Mutating a minibinder against a bacterial ketol-isomerase

The target is bacterial 4-deoxy-L-threo-5-hexosulose-uronate ketol-isomerase.

Target sequence: MKLRASTDREGLRRMTAQDIRDTFVIGDLFRPGEVAMTYVEVDRAVVGSAVPLDAPLGLPTDRRLAARYFCERREMGVINIGAPGWISLDGVRHELDTHDSLYVGRGVEAVVFGGGSTDAPARFYFVSYPAHAAHPSRVVRKDEARTIQAGDQKTANRRVIRQSIRPGIVETCQLVMGFTELEPGNVWNTMPPHTHGRRSEIYMYFDVAPAARVMHIMGEPSEPRTVFMDDGEAVFSPSWSMHSGVGTADYRFVWSMGGENLDFDDMDTLTLAQLR

Starting binder sequence: PNERFAPVGANPQLRAWFIALAAMMLKHNGGRLQDDFEEFLKLLYTDEQLEQIKDEAREIIARQ

Predicted structure:
């Protein structure tokens, strides 16, 4: 399992473009027929993917986790961004259509990903954090998510925010997870930009058209940095980093947060004047 | 610029945010934009439009 080590704001100021990619970007996701995992030292997250073809894929543990099985001490959120598939938790099968999510509670021993076909596979993306308690596992269908219509066409940030794994729907230790859909002609995510002083956040960009580009905006608000994001890549934001993104066309992204609290609205929003 | 993306660059709110980001970069990066940021703007803007964005960013810095 690969490691993404943490840095501070002074470390980021000195990074090259390649250093930023090597530190903050996870680009080896969604390999066909594989489970991919990266350990993110910030909040001790694991970011990964599973793309089962004809054979189901078991979620392995790893020496970096120092656990008998993956969820021994951690909770996990999963979203399917591919064709319909299933996830088995200790032999109990859960069907996940496109954009359905699954919360996997601490203590689930066997996680198996399956479904789809070689031509149209399920594509599971997951984020996992340490968990101090066990909570029940649950499927959250895309139409069960708390749905927020946000932004405006005039500001190019009109979007649908779907909060799947959150208080009031699923009980978790620290994990909050959902996804956002930019409407046609809209290109800004997380605009205005904000920081989460009590949490870290991970974005995974998907449905980025082949000719389109996405630029992620990060770092201290007084010294912004940028990095290009390809389809299926994830980027993590330390608590001190702002995060936002802009595309040349509409796209989707998964967002997840871990850390001190579960409040979606716990953010410090920036203005144009604060980026002076 | 890519003709497919030019309508995105015409959005006044996007342009305002790009000017703000440019001002911060010019101020803290020795009068230069980050290469990736400039490359992205070239997808949306002509060379003349990009120079205008930089000039407006320099005006913001000069008022500080």
């Amino acid at each position: 399992m690969k490691l993404r080590a943490s840095t501070d704001r002074e470390g980021l100021r000195r990074m090259t473009a390649q250093d930023i990619r090597d530190t903050f970007v996870i680009g080896d996701l969604f390999r066909p027929g594989e489970v991919a995992m990266t350990y993110v030292e910030v909040d001790r997250a694991v970011v990964g993917s599973a793309v089962p073809l004809d054979a189901p894929l078991g979620l392995p543990t790893d020496r970096r986790l120092a656990a008998r099985y993956f969820c021994e001490r951690r909770e996990m959120g999963v979203i399917n961004i591919g064709a319909p598939g299933w996830i088995s938790l200790d032999g109990v099968r859960h069907e996940l259509d496109t954009h359905d999510s699954l919360y996997v509670g601490r203590g689930v021993e066997a996680v198996v990903f399956g479904g789809g076909s070689t031509d149209a596979p399920a594509r599971f993306y997951f984020v996992s954090y340490p968990a101090h308690a066990a909570h029940p596992s649950r499927v959250v269908r895309k139409d069960e998510a708390r749905t927020i219509q946000a932004g405006d066409q005039k500001t190019a940030n009109r979007r649908v925010i779907r909060q799947s794994i959150r208080p009031g729907i699923v009980e978790t230790c620290q994990l909050v997870m959902g996804f956002t859909e930019l409407e046609p002609g809209n290109v800004w995510n997380t605009m205005p930009p904000h920081t989460h002083g009590r949490r870290s956040e991970i974005y995974m960009y998907f449905d980025v058209a082949p000719a389109a580009r996405v630029m992620h905006i990060m770092g201290e608000p007084s010294e912004p940095r940028t990095v290009f994001m390809d389809d299926g890549e994830a980027v993590f934001s330390p608590s001190w980093s702002m995060h936002s993104g802009v595309g040349t066309a509409d796209y989707r992204f998964v967002w997840s947060m871990g850390g001190e609290n579960l409040d979606f609205d716990d953010m410090d929003t920036l203005t144009l004047a604060q980026l002076r | 610029p890519n003709e497919r993306f030019a309508p995105v660059g015409a959005n006044p709110q996007l342009r305002a945010w790009f000017i703000a980001l440019a001002a911060m970069m010019l101020k803290h990066n020795g009068g230069r934009l980050q290469d990736d940021f400039e490359e992205f703007l070239k997808l949306l803007y002509t060379d003349e439009q990009l120079e205008q964005i930089k000039d407006e960013a320099r005006e913001i810095i000069a008022r500080q």

All structures and effects on binding described here are predicted by computation, and none has been measured.

Trial 1 puts asparagine in place of His28, in the binder's second helix, and the predicted effect is positive. Histidine hydrogen-bonds to the backbone of target Ser222 and rests against target Glu223. Asparagine keeps only the hydrogen bond, and binder Trp17 loses touch with target Pro192. A compact polar group seems sufficient here, though the contacts do not explain the gain. The mutation is carried forward.

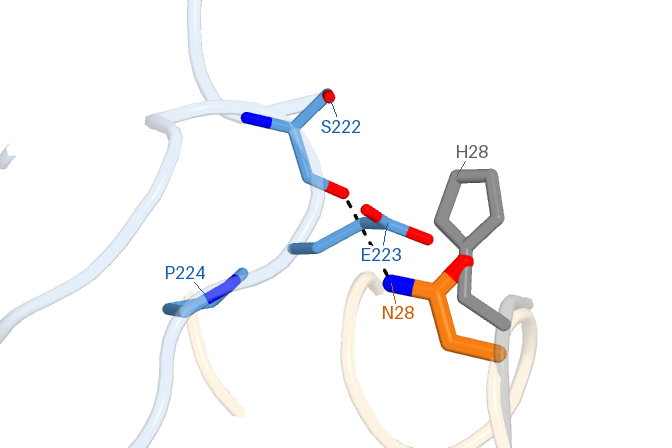
Asparagine (orange) in place of binder His28 (gray), with target Ser222, Glu223 and Pro224 (blue). The close-ups each come from a single predicted structure, whose polar contacts are dashed; only those that persist from model to model count as bonds in the text.

In trial 2, phenylalanine in place of Asp36, in the third helix, scores far below the best design so far. Aspartate lies against target Phe228, which might look like a good partner for another ring, but the variant cannot be placed reliably on the target. The site may need a small or charged side chain. Asp36 stays.

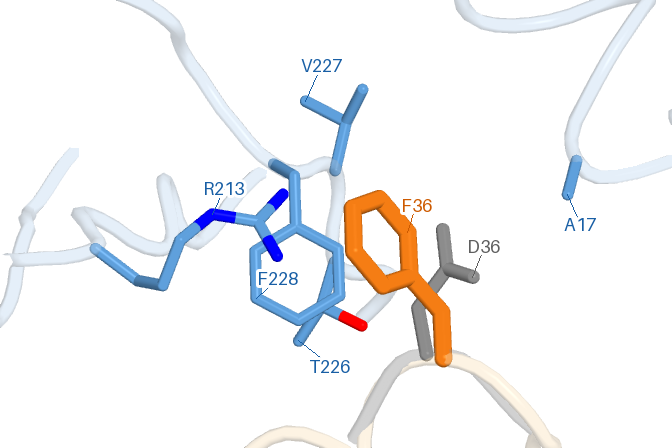
Phenylalanine in place of binder Asp36, overlaid on the earlier design's pose, near target Arg213, Thr226 and Phe228.

Trial 3, histidine in place of Met25 in the second helix, is predicted to be about neutral. Methionine only grazes target Pro224 and Thr226, whereas histidine hydrogen-bonds to the Pro224 backbone. Binder Leu14 gains contact with target Ala156, while binder Ile60 loses target Arg276. The new bond may merely repay the cost of taking a polar group out of water. Met25 is retained.

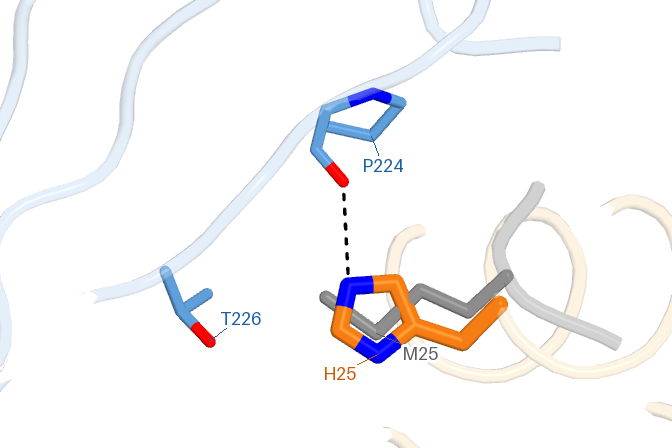
Histidine in place of binder Met25, with target Pro224 and Thr226.

Trial 4 puts serine in place of Leu43, in the third helix, with a strongly negative predicted effect. Leucine sits against target Arg213 and Thr248, and with serine no dependable model of the complex emerges. Both target residues offer nonpolar carbon surface, which a short, polar side chain probably cannot cover. The mutation is dropped.

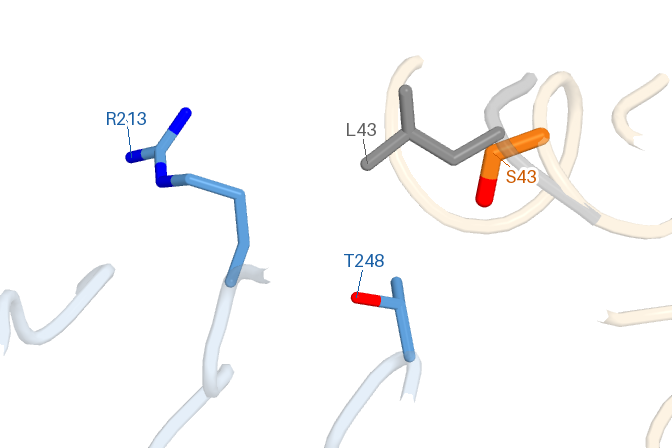
Serine in place of binder Leu43, with target Arg213 and Thr248.

Trial 5 combines glutamate in place of Ala20, in the second helix, with glutamate in place of Gln34, in the following loop. This variant is predicted to bind more tightly than the best design so far. Alanine hardly reaches target Leu272 and Leu275, whereas Glu20 forms a salt bridge with target Arg276. Glu34 keeps glutamine's hydrogen bonds to the side chain and backbone of target Thr226, and turns its hydrogen bond with target Arg225 into a salt bridge. Pairing acids with these arginines plausibly outweighs some packing lost by binder Trp17 and Leu21, although neither mutation can be credited alone. Both are carried forward.

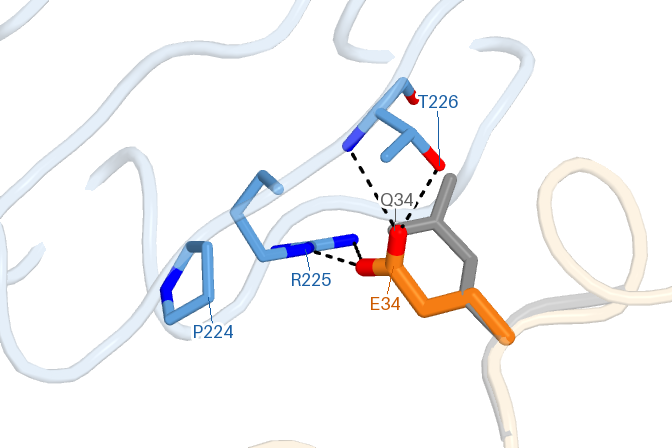
Glutamate in place of binder Gln34, with target Pro224, Arg225 and Thr226.

In trial 6, glycine in place of Leu14, in the second helix, is predicted to be beneficial. Leucine contacts target Ala156, Val187 and Trp188, while glycine just brushes Trp188. New contacts appear elsewhere: binder Val8, Glu20 and Leu21 reach target Thr248, Leu272 and Ile217, respectively, though binder Leu43 leaves Thr248. Glycine usually destabilizes a helix, but removing bulk here may let the rest of the binder settle more closely. Gly14 joins the best design so far.

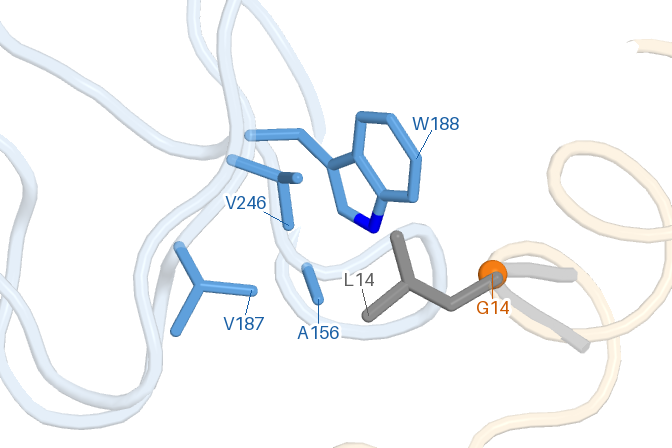
Glycine in place of binder Leu14, with target Ala156, Val187, Trp188 and Val246.

Trial 7 puts phenylalanine in place of Glu20 and isoleucine in place of Phe37, in the third helix, and scores far below the best design so far. Phe20 leans on target Leu275 and Arg276 but cannot form the salt bridge. Ile37 touches target Phe228 instead of Met215 and Thr226. The binder also shifts, and its Asn11 trades a backbone hydrogen bond with target Lys154 for one with Thr155. Lost charge pairing, altered packing or both could be responsible. Neither mutation is kept.

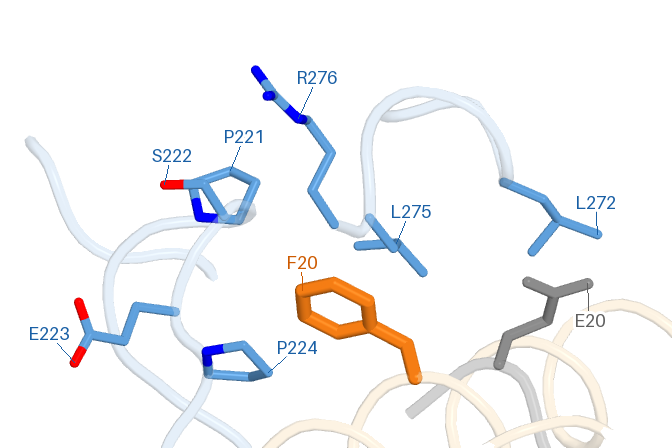
Phenylalanine in place of binder Glu20, with target residues including Leu272, Leu275 and Arg276.

Trial 8 pairs phenylalanine in place of Gly14 with glutamine in place of Glu34, and is predicted to be strongly deleterious. No trustworthy bound arrangement is found. The ring may crowd target Trp188, and glutamine lacks the charge for a salt bridge with target Arg225. Since earlier designs accommodate Gln34, the ring is the likelier cause, but this trial does not separate them. Both are discarded.

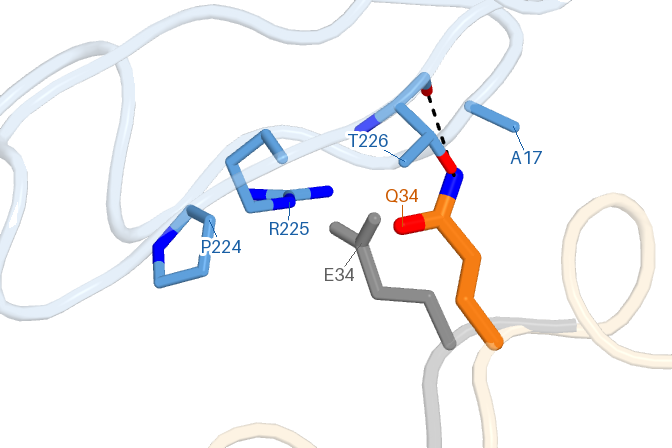
Glutamine in place of binder Glu34, with target Pro224, Arg225 and Thr226.

With glutamine in place of Asn11, in the loop before the second helix, the variant in trial 9 is predicted to bind much more weakly. Asparagine hydrogen-bonds to the backbone of target Lys154, while glutamine simply touches target Ala156. Binder Leu21 and Met24 also lose target Leu272. The two side chains end in the same amide, so the extra length probably spoils the bond's geometry. Asn11 stays.

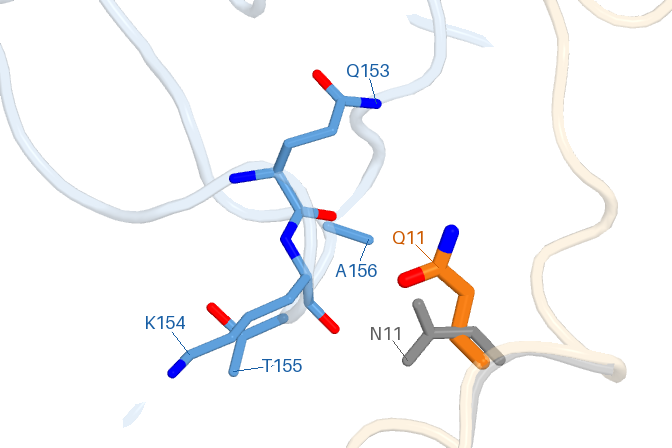
Glutamine in place of binder Asn11, with target Gln153, Lys154, Thr155 and Ala156.

Trial 10 puts serine in place of Asn11 and glutamine in place of Glu20, and the predicted effect is negative. Serine touches target Thr155 but makes no bond to Lys154. Gln20 gives up the salt bridge with target Arg276 for packing and a backbone hydrogen bond at target Leu275. Binder Trp17 meanwhile exchanges target Trp188 for Pro192, Pro193 and Thr271. The new contacts apparently fall short of the old, though each mutation's share is unknown. Neither is adopted.

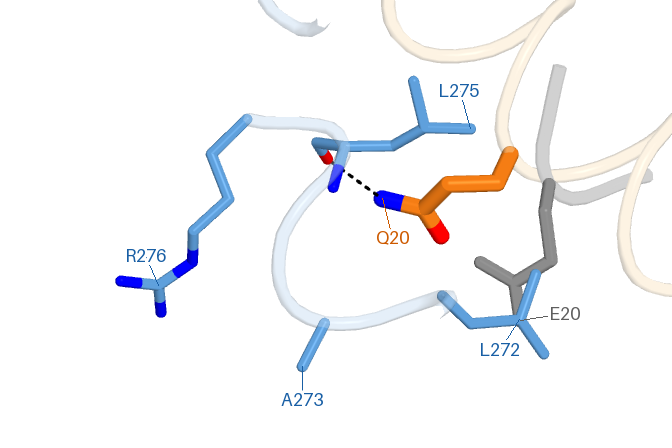
Glutamine in place of binder Glu20, with target Leu272, Ala273, Leu275 and Arg276.

In trial 11, phenylalanine in place of Val8, in the first helix, comes with glutamine in place of Trp17, in the second. The pair scores far below the best design so far. Valine fits against target Val187 and Thr248, and tryptophan against target Trp188, Met191 and Leu272, but the variant's position on the target is uncertain. Crowding at the first site or lost hydrophobic surface at the second could explain this. Both mutations are rejected.

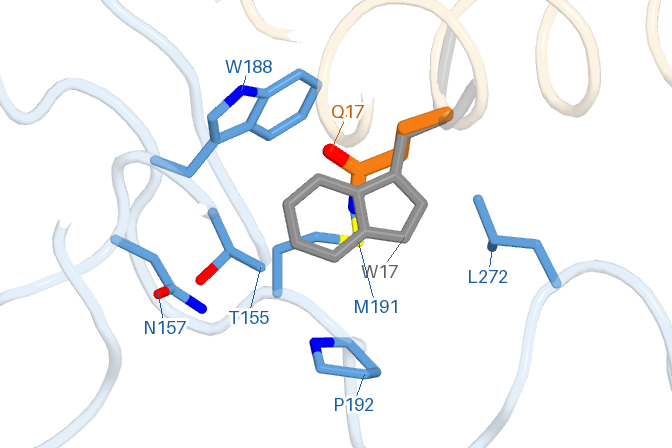
Glutamine in place of binder Trp17, overlaid on the earlier design's pose, near target Trp188, Met191 and Leu272.

Trial 12 tests valine in place of Trp17, which is predicted to be strongly deleterious. Valine keeps target Met191 and picks up Leu275, but misses Trp188 and Leu272. Binder Leu21 also parts from target Ile217 and Leu272. Being hydrophobic seems insufficient here, and spanning this patch probably takes a broad ring. Trp17 remains.

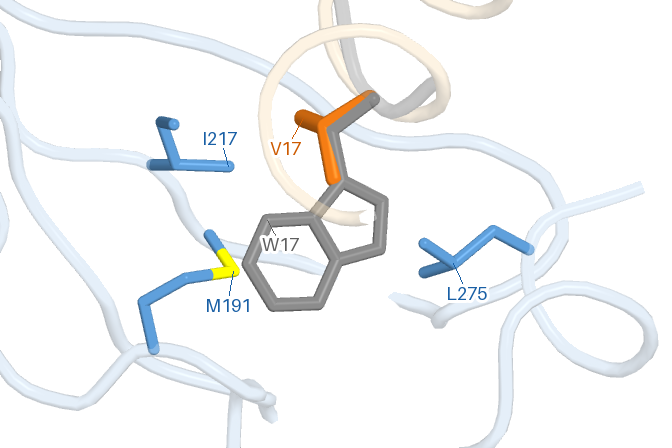
Valine in place of binder Trp17, with the old binder overlaid on the new pose, near target Met191, Ile217 and Leu275.

Trial 13 puts tyrosine in place of both Gly14 and Phe18, in the second helix, and the predicted effect is large and negative. Phe18 nestles against target Trp188 and Val246, and Gly14 lies at the edge of Trp188. The variant yields no credible complex. Bulk at position 14 would fit the results with leucine and phenylalanine there, but burying a hydroxyl at position 18 may also be costly. Neither tyrosine is kept.

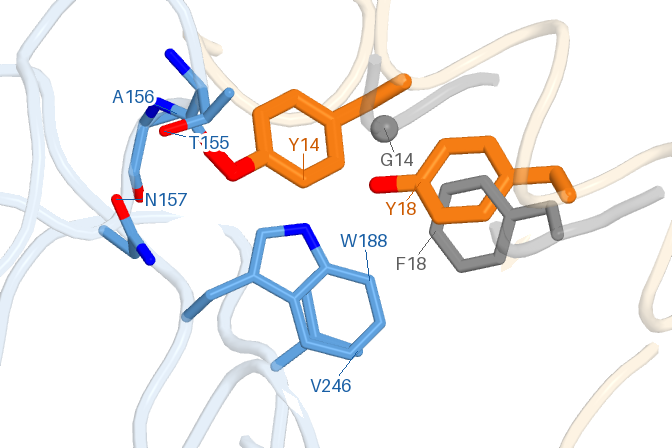
Tyrosine in place of binder Gly14 and Phe18, with target Thr155, Ala156, Asn157, Trp188 and Val246.

The variant in trial 14, with isoleucine in place of Glu34, is predicted to bind far more weakly. Isoleucine still touches target Arg225 but can make neither the salt bridge to it nor the hydrogen bonds to target Thr226. The salt bridge between binder Glu39 and target Arg213 disappears too. This site appears to need polar bonding, which both glutamate and the original glutamine supply. Glu34 is retained.

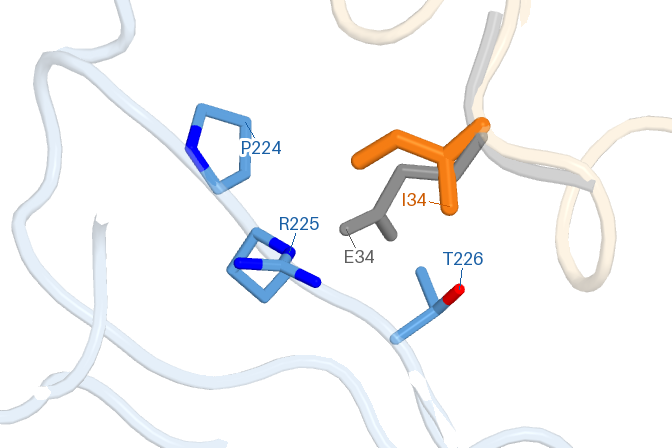
Isoleucine in place of binder Glu34, with target Pro224, Arg225 and Thr226.

Trial 15 returns to phenylalanine in place of Asp36, now alongside Gly14, Glu20 and Glu34, and scores far below the best design so far. As in trial 2, replacing the aspartate beside target Phe228 leaves the binder without a reliable placement. The repeat suggests that the trouble lies with the mutation itself, which is again dropped.

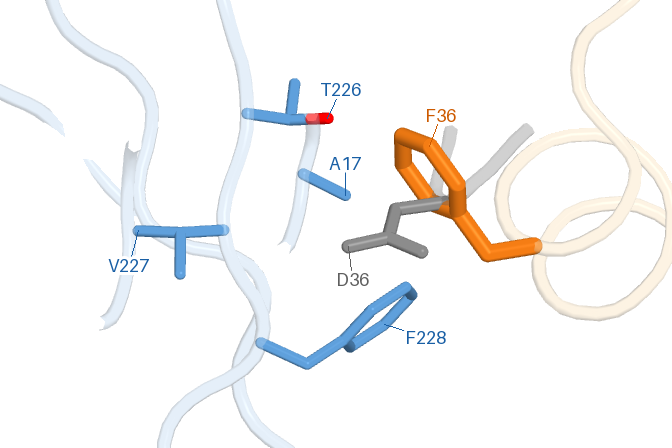
Phenylalanine in place of binder Asp36, with target Thr226, Val227 and Phe228.

In trial 16, tryptophan in place of Phe37 is predicted to be strongly deleterious. Phenylalanine lies against target Met215 and Thr226, whereas the variant has no well-defined binding mode. The larger ring system may not fit that space. Phe37 stays.

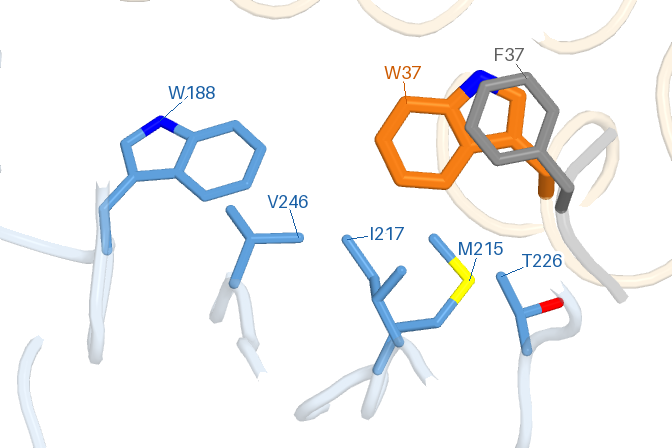
Tryptophan in place of binder Phe37, with target Trp188, Met215, Ile217, Thr226 and Val246.

The best design overall comes from trial 6 and scores far above the starting binder, with a confidently predicted interface. It carries glycine in place of Leu14, glutamate in place of Ala20, asparagine in place of His28 and glutamate in place of Gln34.

Final binder sequence: PNERFAPVGANPQGRAWFIELAAMMLKNNGGRLEDDFEEFLKLLYTDEQLEQIKDEAREIIARQ

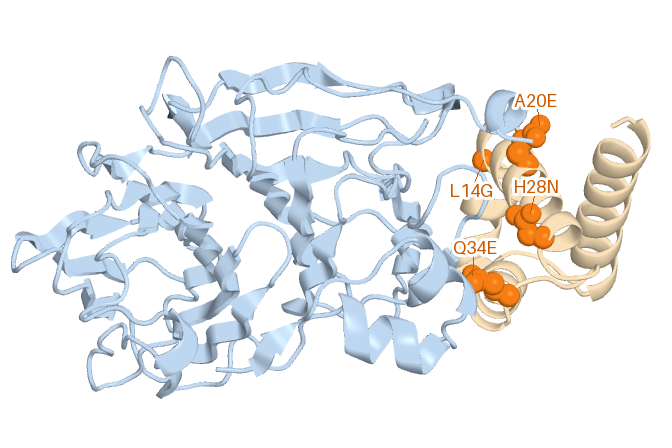
The whole final complex, with the target in pale blue, the binder in pale orange and the side chains that differ from the start as orange spheres.

Against this target, the predictions favor a closely fitted hydrophobic center. On the binder's second helix, the rings of Trp17 and Phe18 cover target Trp188 and its neighbors, while Leu21 and Met24 meet target Pro224 and Leu272. On the third helix, Phe37, Phe40 and Leu43 cover the patch around target Arg213, Met215 and Phe228. Single mutations support a broad aromatic at position 17, phenylalanine over tryptophan at 37 and leucine over serine at 43. The roles of Leu21, Met24 and Phe40 rest on modelled contacts alone.

Around that center, the predictions favor acids facing the target's arginines: binder Glu34 with Arg225, Glu20 with Arg276 and Glu39 with Arg213, although only position 34 is tested by itself. They also favor short amides facing the target's backbone, with binder Asn11 at Lys154 and Asn28 at Ser222, and glycine over leucine at position 14. They disfavor lengthening Asn11, shrinking Trp17, making position 34 hydrophobic, putting phenylalanine at 36 and, judging from paired mutations, placing an aromatic ring at 14.